User: A glutamate sits near two leucines on the strands of my target, SutR, an HTH-type transcriptional regulator from Sporomusaceae. The sequence may cover just one domain, and the binder is a nanobody.

Target: MSFGKNVKLARIEKKLSLQELASLSGVSVSMLSKIERGEKTPTIRVAAQIAQGLRLSISYLLNDDFHASVSIVKKNQRKVLYDPVSKIESLIVSPANDVSALKIFQVSLPKSASTGTLPPLNAGGRIYLIVAKGKITVLLDSGIYDLAEGDCILFDANVTHEILNSGDDEAQYFSINDRYGLKLIPPAEFE

Starting nanobody: QVQLVESGGGLVQAGDSLTLSCAASGRISSISKFGWFRQHPGKEREFVASIFWRVPITYYADSVKGRFTISRDDVKNMVYLQMNSLKPEDTAVYYCAAMGRGGILRAPESYDYWGQGTQVTVSS

Predicted structure:
């Protein structure tokens, strides 16, 4: 996938004209147009200027799987984090993104498994847990919360937490880790 | 950095009761769970019971459920195993263990610290 195609997709997603990106990047409209069409390969300096103008990393724009508005991770393409001691399996189910503050994991806990004490996220970070299978118990400073299949808990992730399989079988949950906290748009703007 | 010392083992008759104690010292703040395991002659260590240090959550092996009770005293840094209605099959070396990281509560390999063990012998 060419750098130029990724530049065009990112520019359109951010609703920028070629002239606007030229102004933000310091690269001429003519040069940007040629780069986007694949007629010219930029130098590292020009690529860095374009990335800065888009507020993206060069590595993000060089990604062969880059799509400005759509990214798909197939089930068989998930990255696996496995702990041989606890036998807990964590799958990264969210797409890779250099600028993403949000990660989604699918976690499988064998019977009697505990994550142990997990460290807090950044200040303002939040975690959503949704139970996909079985039962879990979430241990927080504020209390002990038992969750059944289908339940969701949201908590401030600036504290330590621990997740325990409290059921008789394997448990699975999705963890949506928002490291920096999403800002909500006021409801009037959605109507 | 954590030391565990068991005591209270001995020879008893079937039907008797016995209490094992585990004294913990060192960096207890790093420990989240304690467990008792036992090892029969020529066998691998097997799970007996576990307890969370900070919350009232306990687990037991099926073979001891209803007869054994695990408890703790977090002021004295003690973990206890009350063993009632003892059977000859309970004869084993009993080990106290502690887990600082996540793991499987029933699996010995999940525990980071171990005591030296105390012998319990139940005669018929």
């Amino acid at each position: 996938m060419s750098f130029g195609k990724n530049v065009k997709l990112a520019r359109i997603e951010k609703k920028l004209s070629l002239q606007e990106l030229a102004s933000l990047s310091g690269v001429s409209v003519s040069m940007l147009s040629k780069i986007e069409r694949g007629e010219k390969t930029p130098t590292i300096r020009v690529a860095a200027q374009i990335a800065q103008g888009l507020r993206l990393s060069i590595s993000y724009l060089l990604n062969d799987d880059f799509h400005a508005s759509v990214s798909i991770v197939k089930k068989n393409q998930r990255k696996v984090l496995y702990d041989p001691v606890s036998k807990i399996e964590s799958l990264i189910v969210s797409p890779a993104n250099d600028v993403s503050a949000l990660k989604i994991f699918q976690v499988s806990l064998p019977k009697s498994a505990s994550t142990g004490t997990l460290p807090p996220l950044n200040a303002g970070g939040r975690i959503y847990l949704i139970v996909a299978k079985g039962k879990i118990t979430v241990l927080l400073d504020s209390g002990i919360y038992d969750l059944a299949e289908g339940d969701c808990i949201l908590f401030d992730a600036n504290v330590t937490h621990e997740i325990l399989n409290s059921g008789d079988d394997e448990a699975q949950y999705f963890s949506i880790n928002d490291r920096y906290g999403l800002k909500l748009i006021p409801p009037a703007e959605f109507e | 950095q954590v030391q565990l010392v068991e005591s209270g083992g001995g020879l008893v008759q079937a039907g008797d009761s016995l209490t094992l104690s585990c004294a913990a010292s060192g960096r207890i703040s790093s420990i989240s769970k304690f467990g008792w395991f036992r090892q029969h002659p020529g066998k691998e260590r097997e799970f007996v019971a576990s307890i969370f240090w900070r919350v009232p959550i306990t687990y037991y092996a099926d073979s001891v459920k209803g007869r054994f009770t695990i408890s703790r005293d977090d002021v004295k840094n003690m973990v206890y195993l009350q063993m009632n209605s003892l059977k000859p099959e309970d004869t084993a070396v009993y080990y106290c263990a502690a887990m600082g990281r996540g793991g499987i509560l029933r699996a010995p390999e999940s525990y980071d610290y171990w005591g030296q063990g105390t012998q319990v012998t139940v005669s018929s």

How do they meet?

Advisor: All structures here are computed models, and the binding outcomes are predicted from them, not measured. Numbering is sequential along each chain, rather than by an antibody scheme. That glutamate, E162, pairs with the nanobody's CDR1. CDR2 covers the target's L139, I144 and L164, while CDR3 lies along target loops at V85 and S112.

User: What does G103→A do in CDR3?

Advisor: G103 forms a backbone-to-backbone hydrogen bond with the target's S114. The mutant scores far below the starting design. It has no reliable pose, suggesting that even a methyl group crowds this close approach.

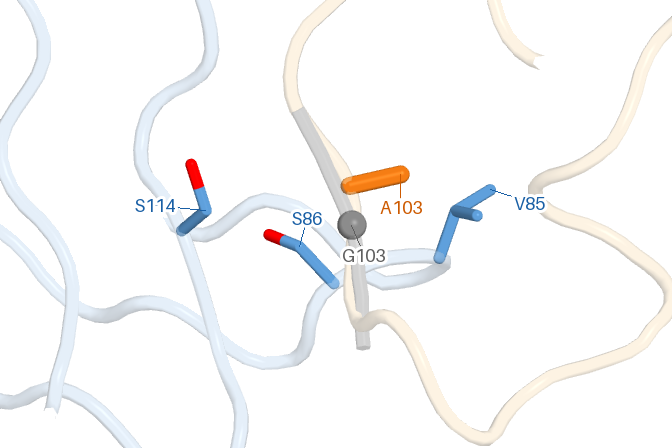
G103→A near the target's V85, S86 and S114, with the old side chain gray, the new one orange and target residues blue. The close-ups each come from a single predicted structure, whose polar contacts are dashed; only those that persist from model to model count as bonds in the text.

User: And G103→F?

Advisor: A ring goes onto the same glycine that bonds to the target's S114. By the model, this mutant is much less likely to bind. Its placement is uncertain, and the ring probably has no room.

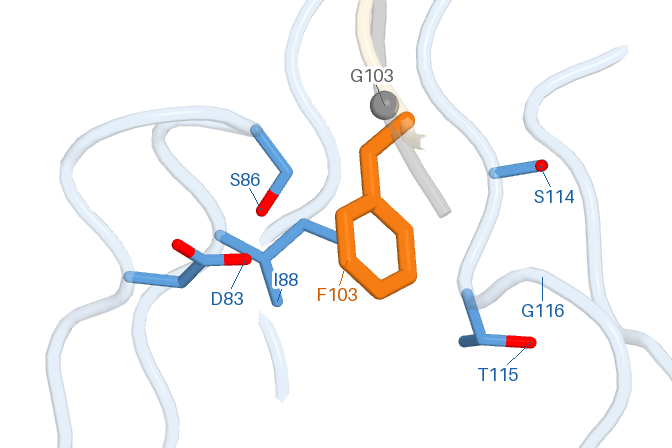
G103→F with the target's S86, I88 and S114 to G116.

User: What about S110→D, further along CDR3?

Advisor: S110 hydrogen-bonds to the backbone of the target's V85. The mutant scores about level with the start, which remains the running best. Aspartate makes a salt bridge with the target's K87, but the nanobody's I104 loses its packing on S86 and K87. Gain and loss may cancel.

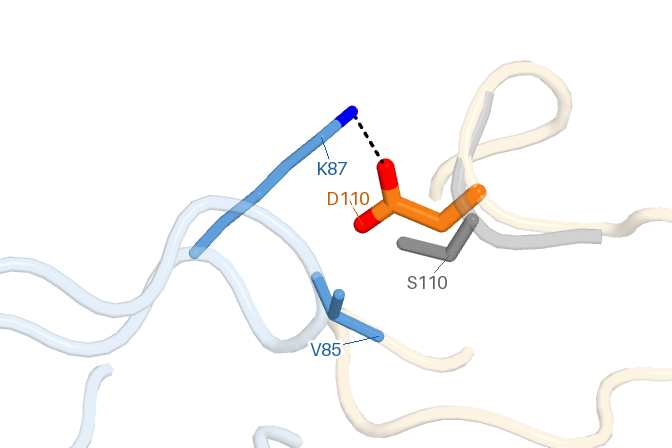
S110→D beside the target's V85 and K87.

User: How does F52→W fare in CDR2?

Advisor: F52 rests against the target's L139 and L164. With tryptophan, the nanobody is expected to be a weaker binder. No dependable pose emerges, perhaps because the double ring is too large for this spot.

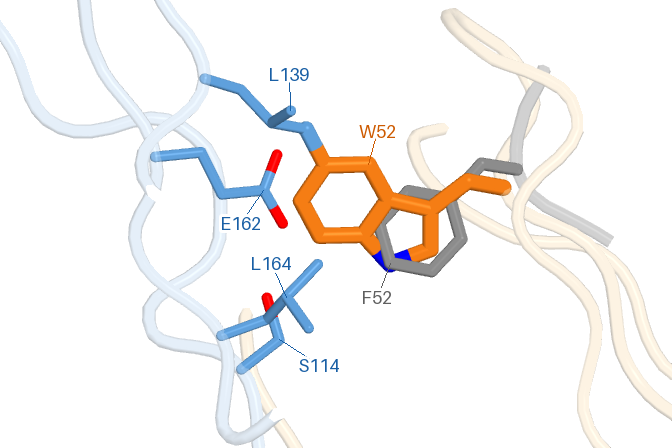
F52→W among the target's L139, E162 and L164.

User: What happens with K33→Y in CDR1?

Advisor: K33 makes a salt bridge with the target's E162. This mutant falls far below the running best in score. The model cannot place it with confidence, plausibly because a neutral ring cannot balance the glutamate's charge.

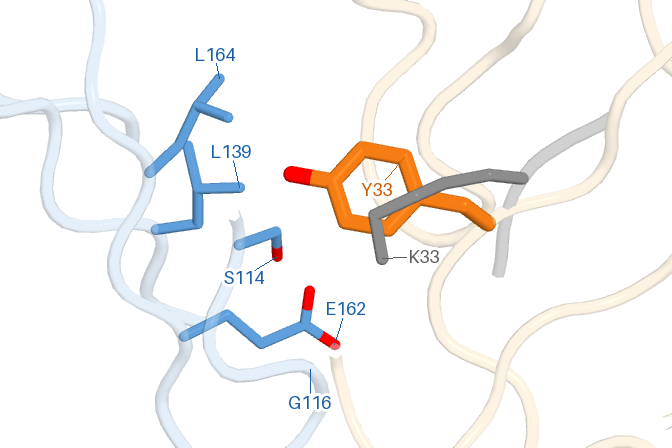
K33→Y near the target's S114, E162 and L164.

User: And L105→Y in CDR3?

Advisor: The backbone of L105 hydrogen-bonds to that of the target's S112. The model rates the mutant less likely to bind. Its pose is unresolved. Tyrosine has the same backbone groups, so the cause may lie in how its side chain fits.

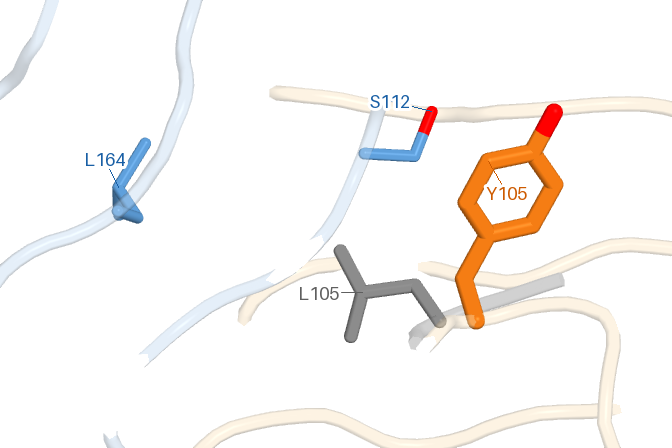
L105→Y beside the target's S112 and L164.

User: What does G103→V give?

Advisor: This again replaces the glycine paired with the target's S114. A much weaker binder is predicted. There is no trustworthy pose, and a branch so near the backbone could obstruct the pairing.

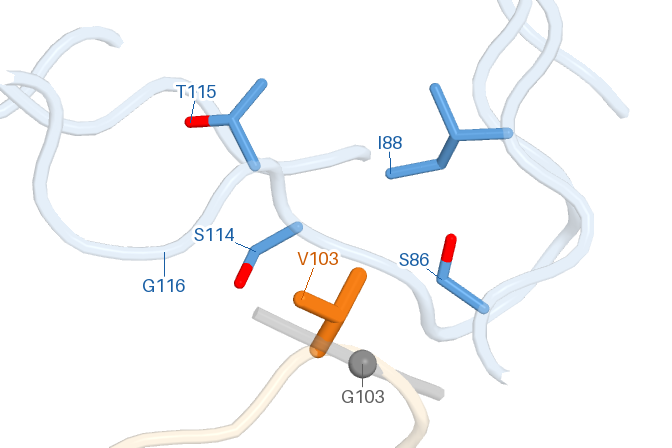
G103→V with the target's S86, I88 and S114 to G116.

User: How about S110→T?

Advisor: The serine's contact is its hydrogen bond to the target's V85 backbone. By the model, the mutant is about as likely to bind as the start, and it is not kept. Threonine packs against V85 instead, while the nanobody's R54 loses its salt bridge to the target's D141. The serine's bond appears dispensable.

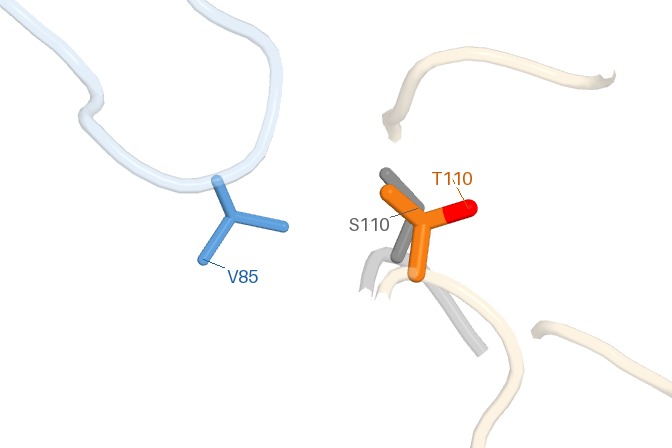
S110→T next to the target's V85.

User: And G103→K?

Advisor: A long, charged side chain goes where glycine meets the target's S114 backbone. The mutant scores far below the running best, again without a settled pose. Small, branched, aromatic and charged replacements fare alike, which points to a lack of space or a backbone shape that only glycine adopts easily.

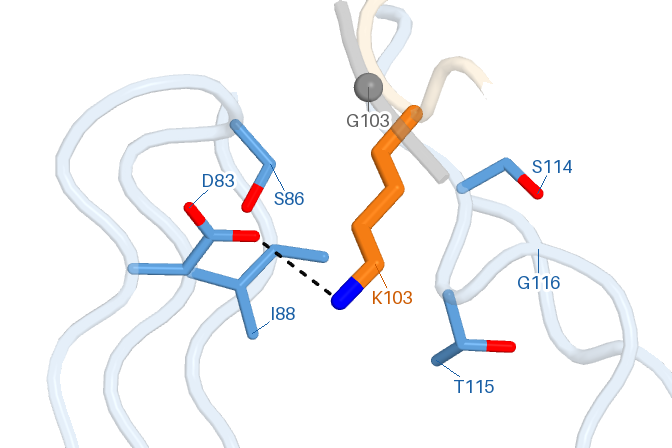
G103→K near the target's D83, S86 and S114.

User: What does F52→H do?

Advisor: It changes the ring lying on the target's L139 and L164. The score is essentially unchanged, so the start stays the running best. Histidine keeps the L139 contact, gives up L164 and hydrogen-bonds to E162, while the nanobody's V55 gains packing on L139. This looks like an even trade of nonpolar for polar contact.

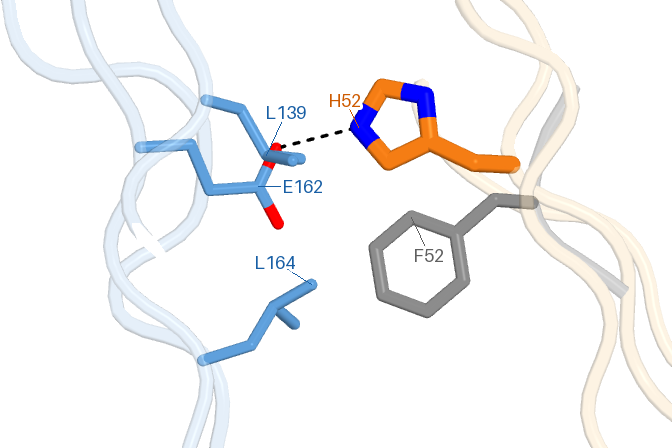
F52→H among the target's L139, E162 and L164.

User: What about I31→R in CDR1?

Advisor: I31 has no consistent contact with the target. The mutant scores above the start and becomes the running best. Arginine makes a salt bridge with the target's D141, hydrogen-bonds to T160 and the L139 backbone, and packs against H161 and E162. The nanobody's R54 loses its own bridge to D141. Arginine's length and charge probably let a previously idle position reach this acidic patch.

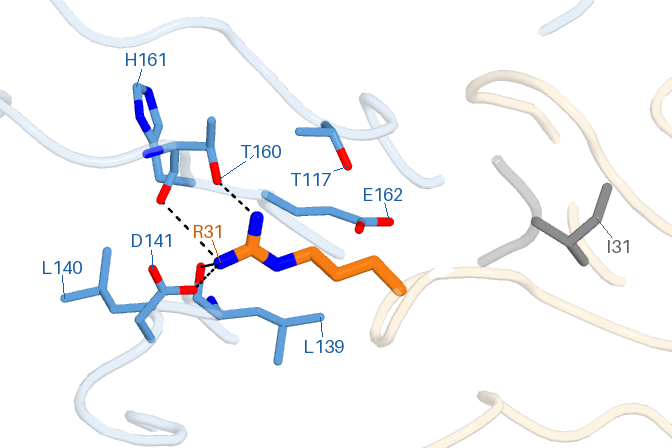
I31→R near the target's L139, D141 and T160 to E162, with the old binder laid onto the new pose.

User: With R31 in place, what does G103→F do?

Advisor: G103 still pairs with the backbone of the target's S114. Compared with the running best, this is expected to be a far weaker binder. The pose is again uncertain, so the added CDR1 contacts do not seem to make up for losing the glycine.

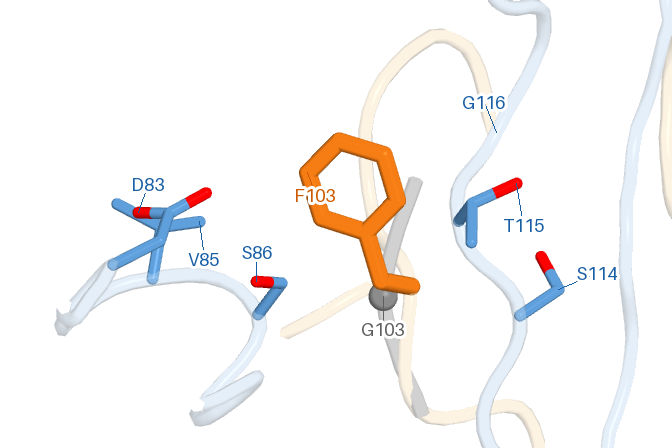
G103→F with the target's V85, S86 and S114 to G116.

User: And Y59→W in CDR2?

Advisor: Y59 only grazes the target's L164 and N165. The model finds the mutant more likely to bind, and W59 joins R31 in the running best. Tryptophan packs against the target's S112 and L164. Its broader ring likely spans a gap between loop and strand that tyrosine leaves open.

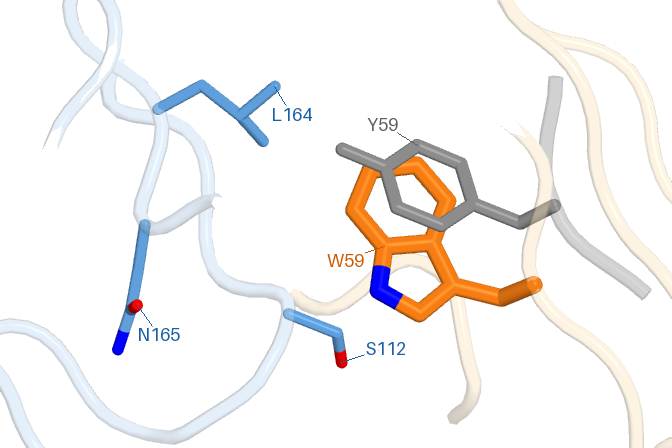
Y59→W beside the target's S112, L164 and N165.

User: How does L105→T compare?

Advisor: L105 holds its backbone hydrogen bond with the target's S112. The mutant scores below the running best. Yet threonine keeps that bond and adds others to S112. The nanobody's R31 also gains a hydrogen bond to the target's T117 and a salt bridge with E162, and I104 gains packing on P110. These contacts do not explain the drop. Since tyrosine also scores lower, leucine's shape or nonpolar character may matter.

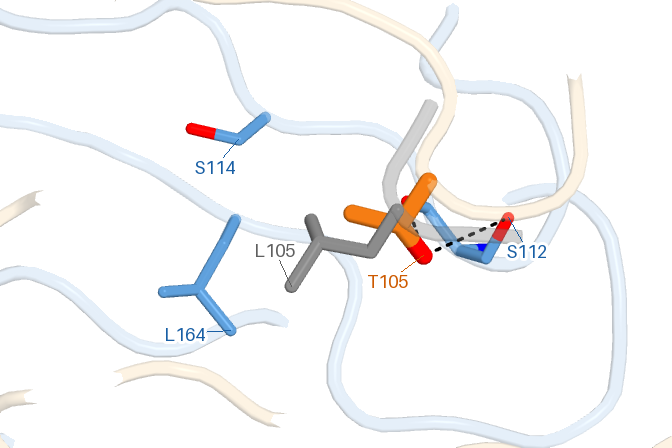
L105→T near the target's S112, S114 and L164.

User: What about K33→I?

Advisor: This replaces the lysine that pairs with the target's E162. The mutant is far less likely to bind, by the model, and has no convincing pose. Like tyrosine, isoleucine removes the positive charge, possibly leaving E162 covered without a suitable partner.

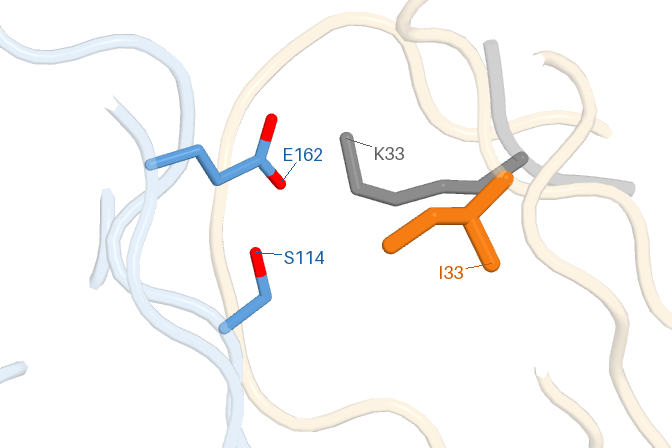
K33→I facing the target's S114 and E162.

User: And F52→L?

Advisor: F52 still lies across the target's L139 and L164. The prediction is for a weaker binder than the running best. Leucine reaches only L139, although the nanobody's R31 gains a hydrogen bond to the target's T160 backbone, and R54 bonds to the backbones of L140 and D141. Histidine on the starting design also lost L164 but bonded to E162, which leucine cannot do. A modest, flat ring may also fit better.

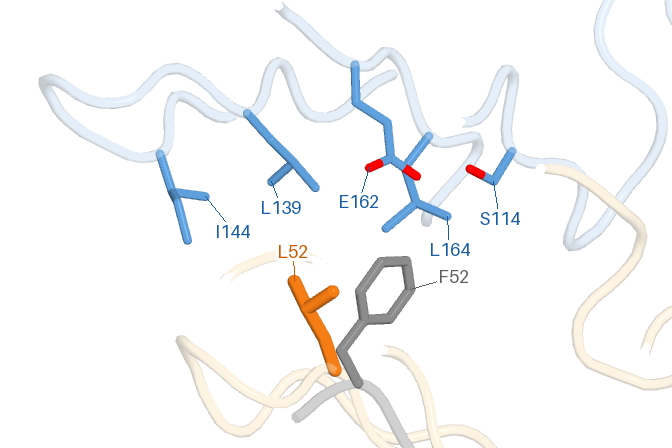
F52→L among the target's L139, I144, E162 and L164.

User: What does R31→Q do?

Advisor: R31 bridges to the target's D141, hydrogen-bonds to T160 and lies against H161 and E162. With glutamine, the design scores below the running best. The new side chain packs only on the target's T117, and the nanobody's F52 picks up contact with E162. Like the original isoleucine, glutamine is shorter and uncharged, which suggests that reach and charge are what count.

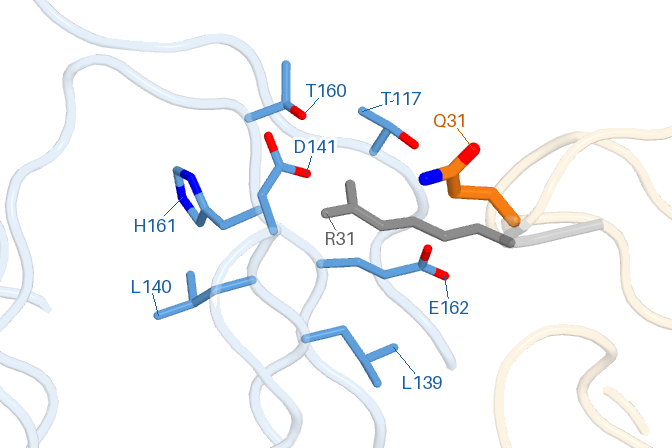
R31→Q near the target's T117, D141 and T160 to E162.

User: What about F52→H with R31 and W59 present?

Advisor: The phenylalanine being replaced packs on the target's L139 and L164. This mutant is expected to be a stronger binder and becomes the running best. Histidine hydrogen-bonds to E162 and packs on L164. The nanobody's R31 gains packing on the target's L139 and T160, plus a hydrogen bond to the T160 backbone. The same mutation made little difference on the starting design. Here R31 may cover L139 while histidine serves the glutamate, though the contributions of R31 and W59 to this difference are not separated.

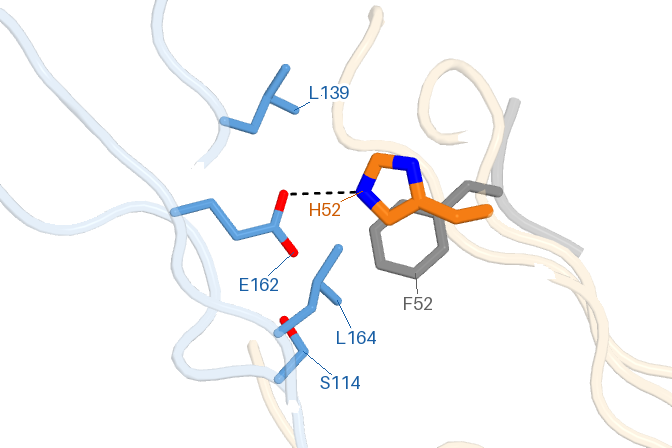
F52→H with the target's S114, L139, E162 and L164.

User: Which design is best overall?

Advisor: The one carrying I31→R/F52→H/Y59→W. It scores far above the start, and its interface is modelled with confidence.

Final nanobody: QVQLVESGGGLVQAGDSLTLSCAASGRISSRSKFGWFRQHPGKEREFVASIHWRVPITWYADSVKGRFTISRDDVKNMVYLQMNSLKPEDTAVYYCAAMGRGGILRAPESYDYWGQGTQVTVSS

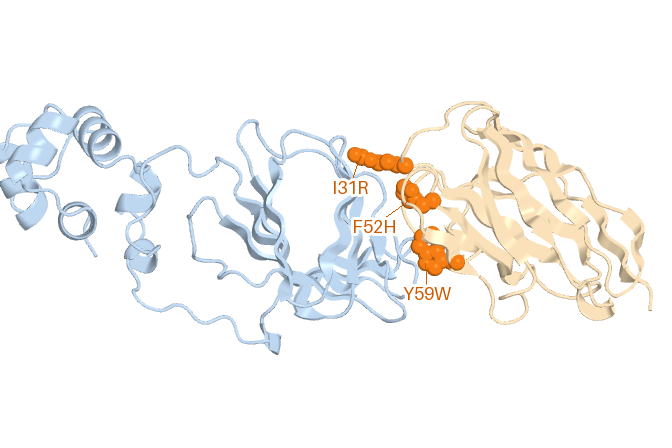
The whole final complex, with the target pale blue, the binder pale orange and side chains that differ from the start as orange spheres.

User: What does this target want from a binder?

Advisor: The predictions favor long, positive side chains facing the target's acidic residues: arginine at nanobody position 31 for D141, and lysine at 33 for E162. At 52 they favor a single aromatic ring, with histidine preferred once R31 and W59 are present. At 59 they favor a broad tryptophan reaching the target's S112. The nanobody's V55 covers the target's L139, I144 and L164, though it is never varied.

In CDR3, the predictions favor glycine at 103 and leucine at 105, whose backbones pair with the target's S114 and S112. Position 110 accepts aspartate or threonine without a clear gain.

They disfavor any side chain tried at 103, neutral residues at 31 or 33, tryptophan or leucine at 52, and tyrosine or threonine at 105. As that threonine shows, extra hydrogen bonds alone do not ensure stronger predicted binding.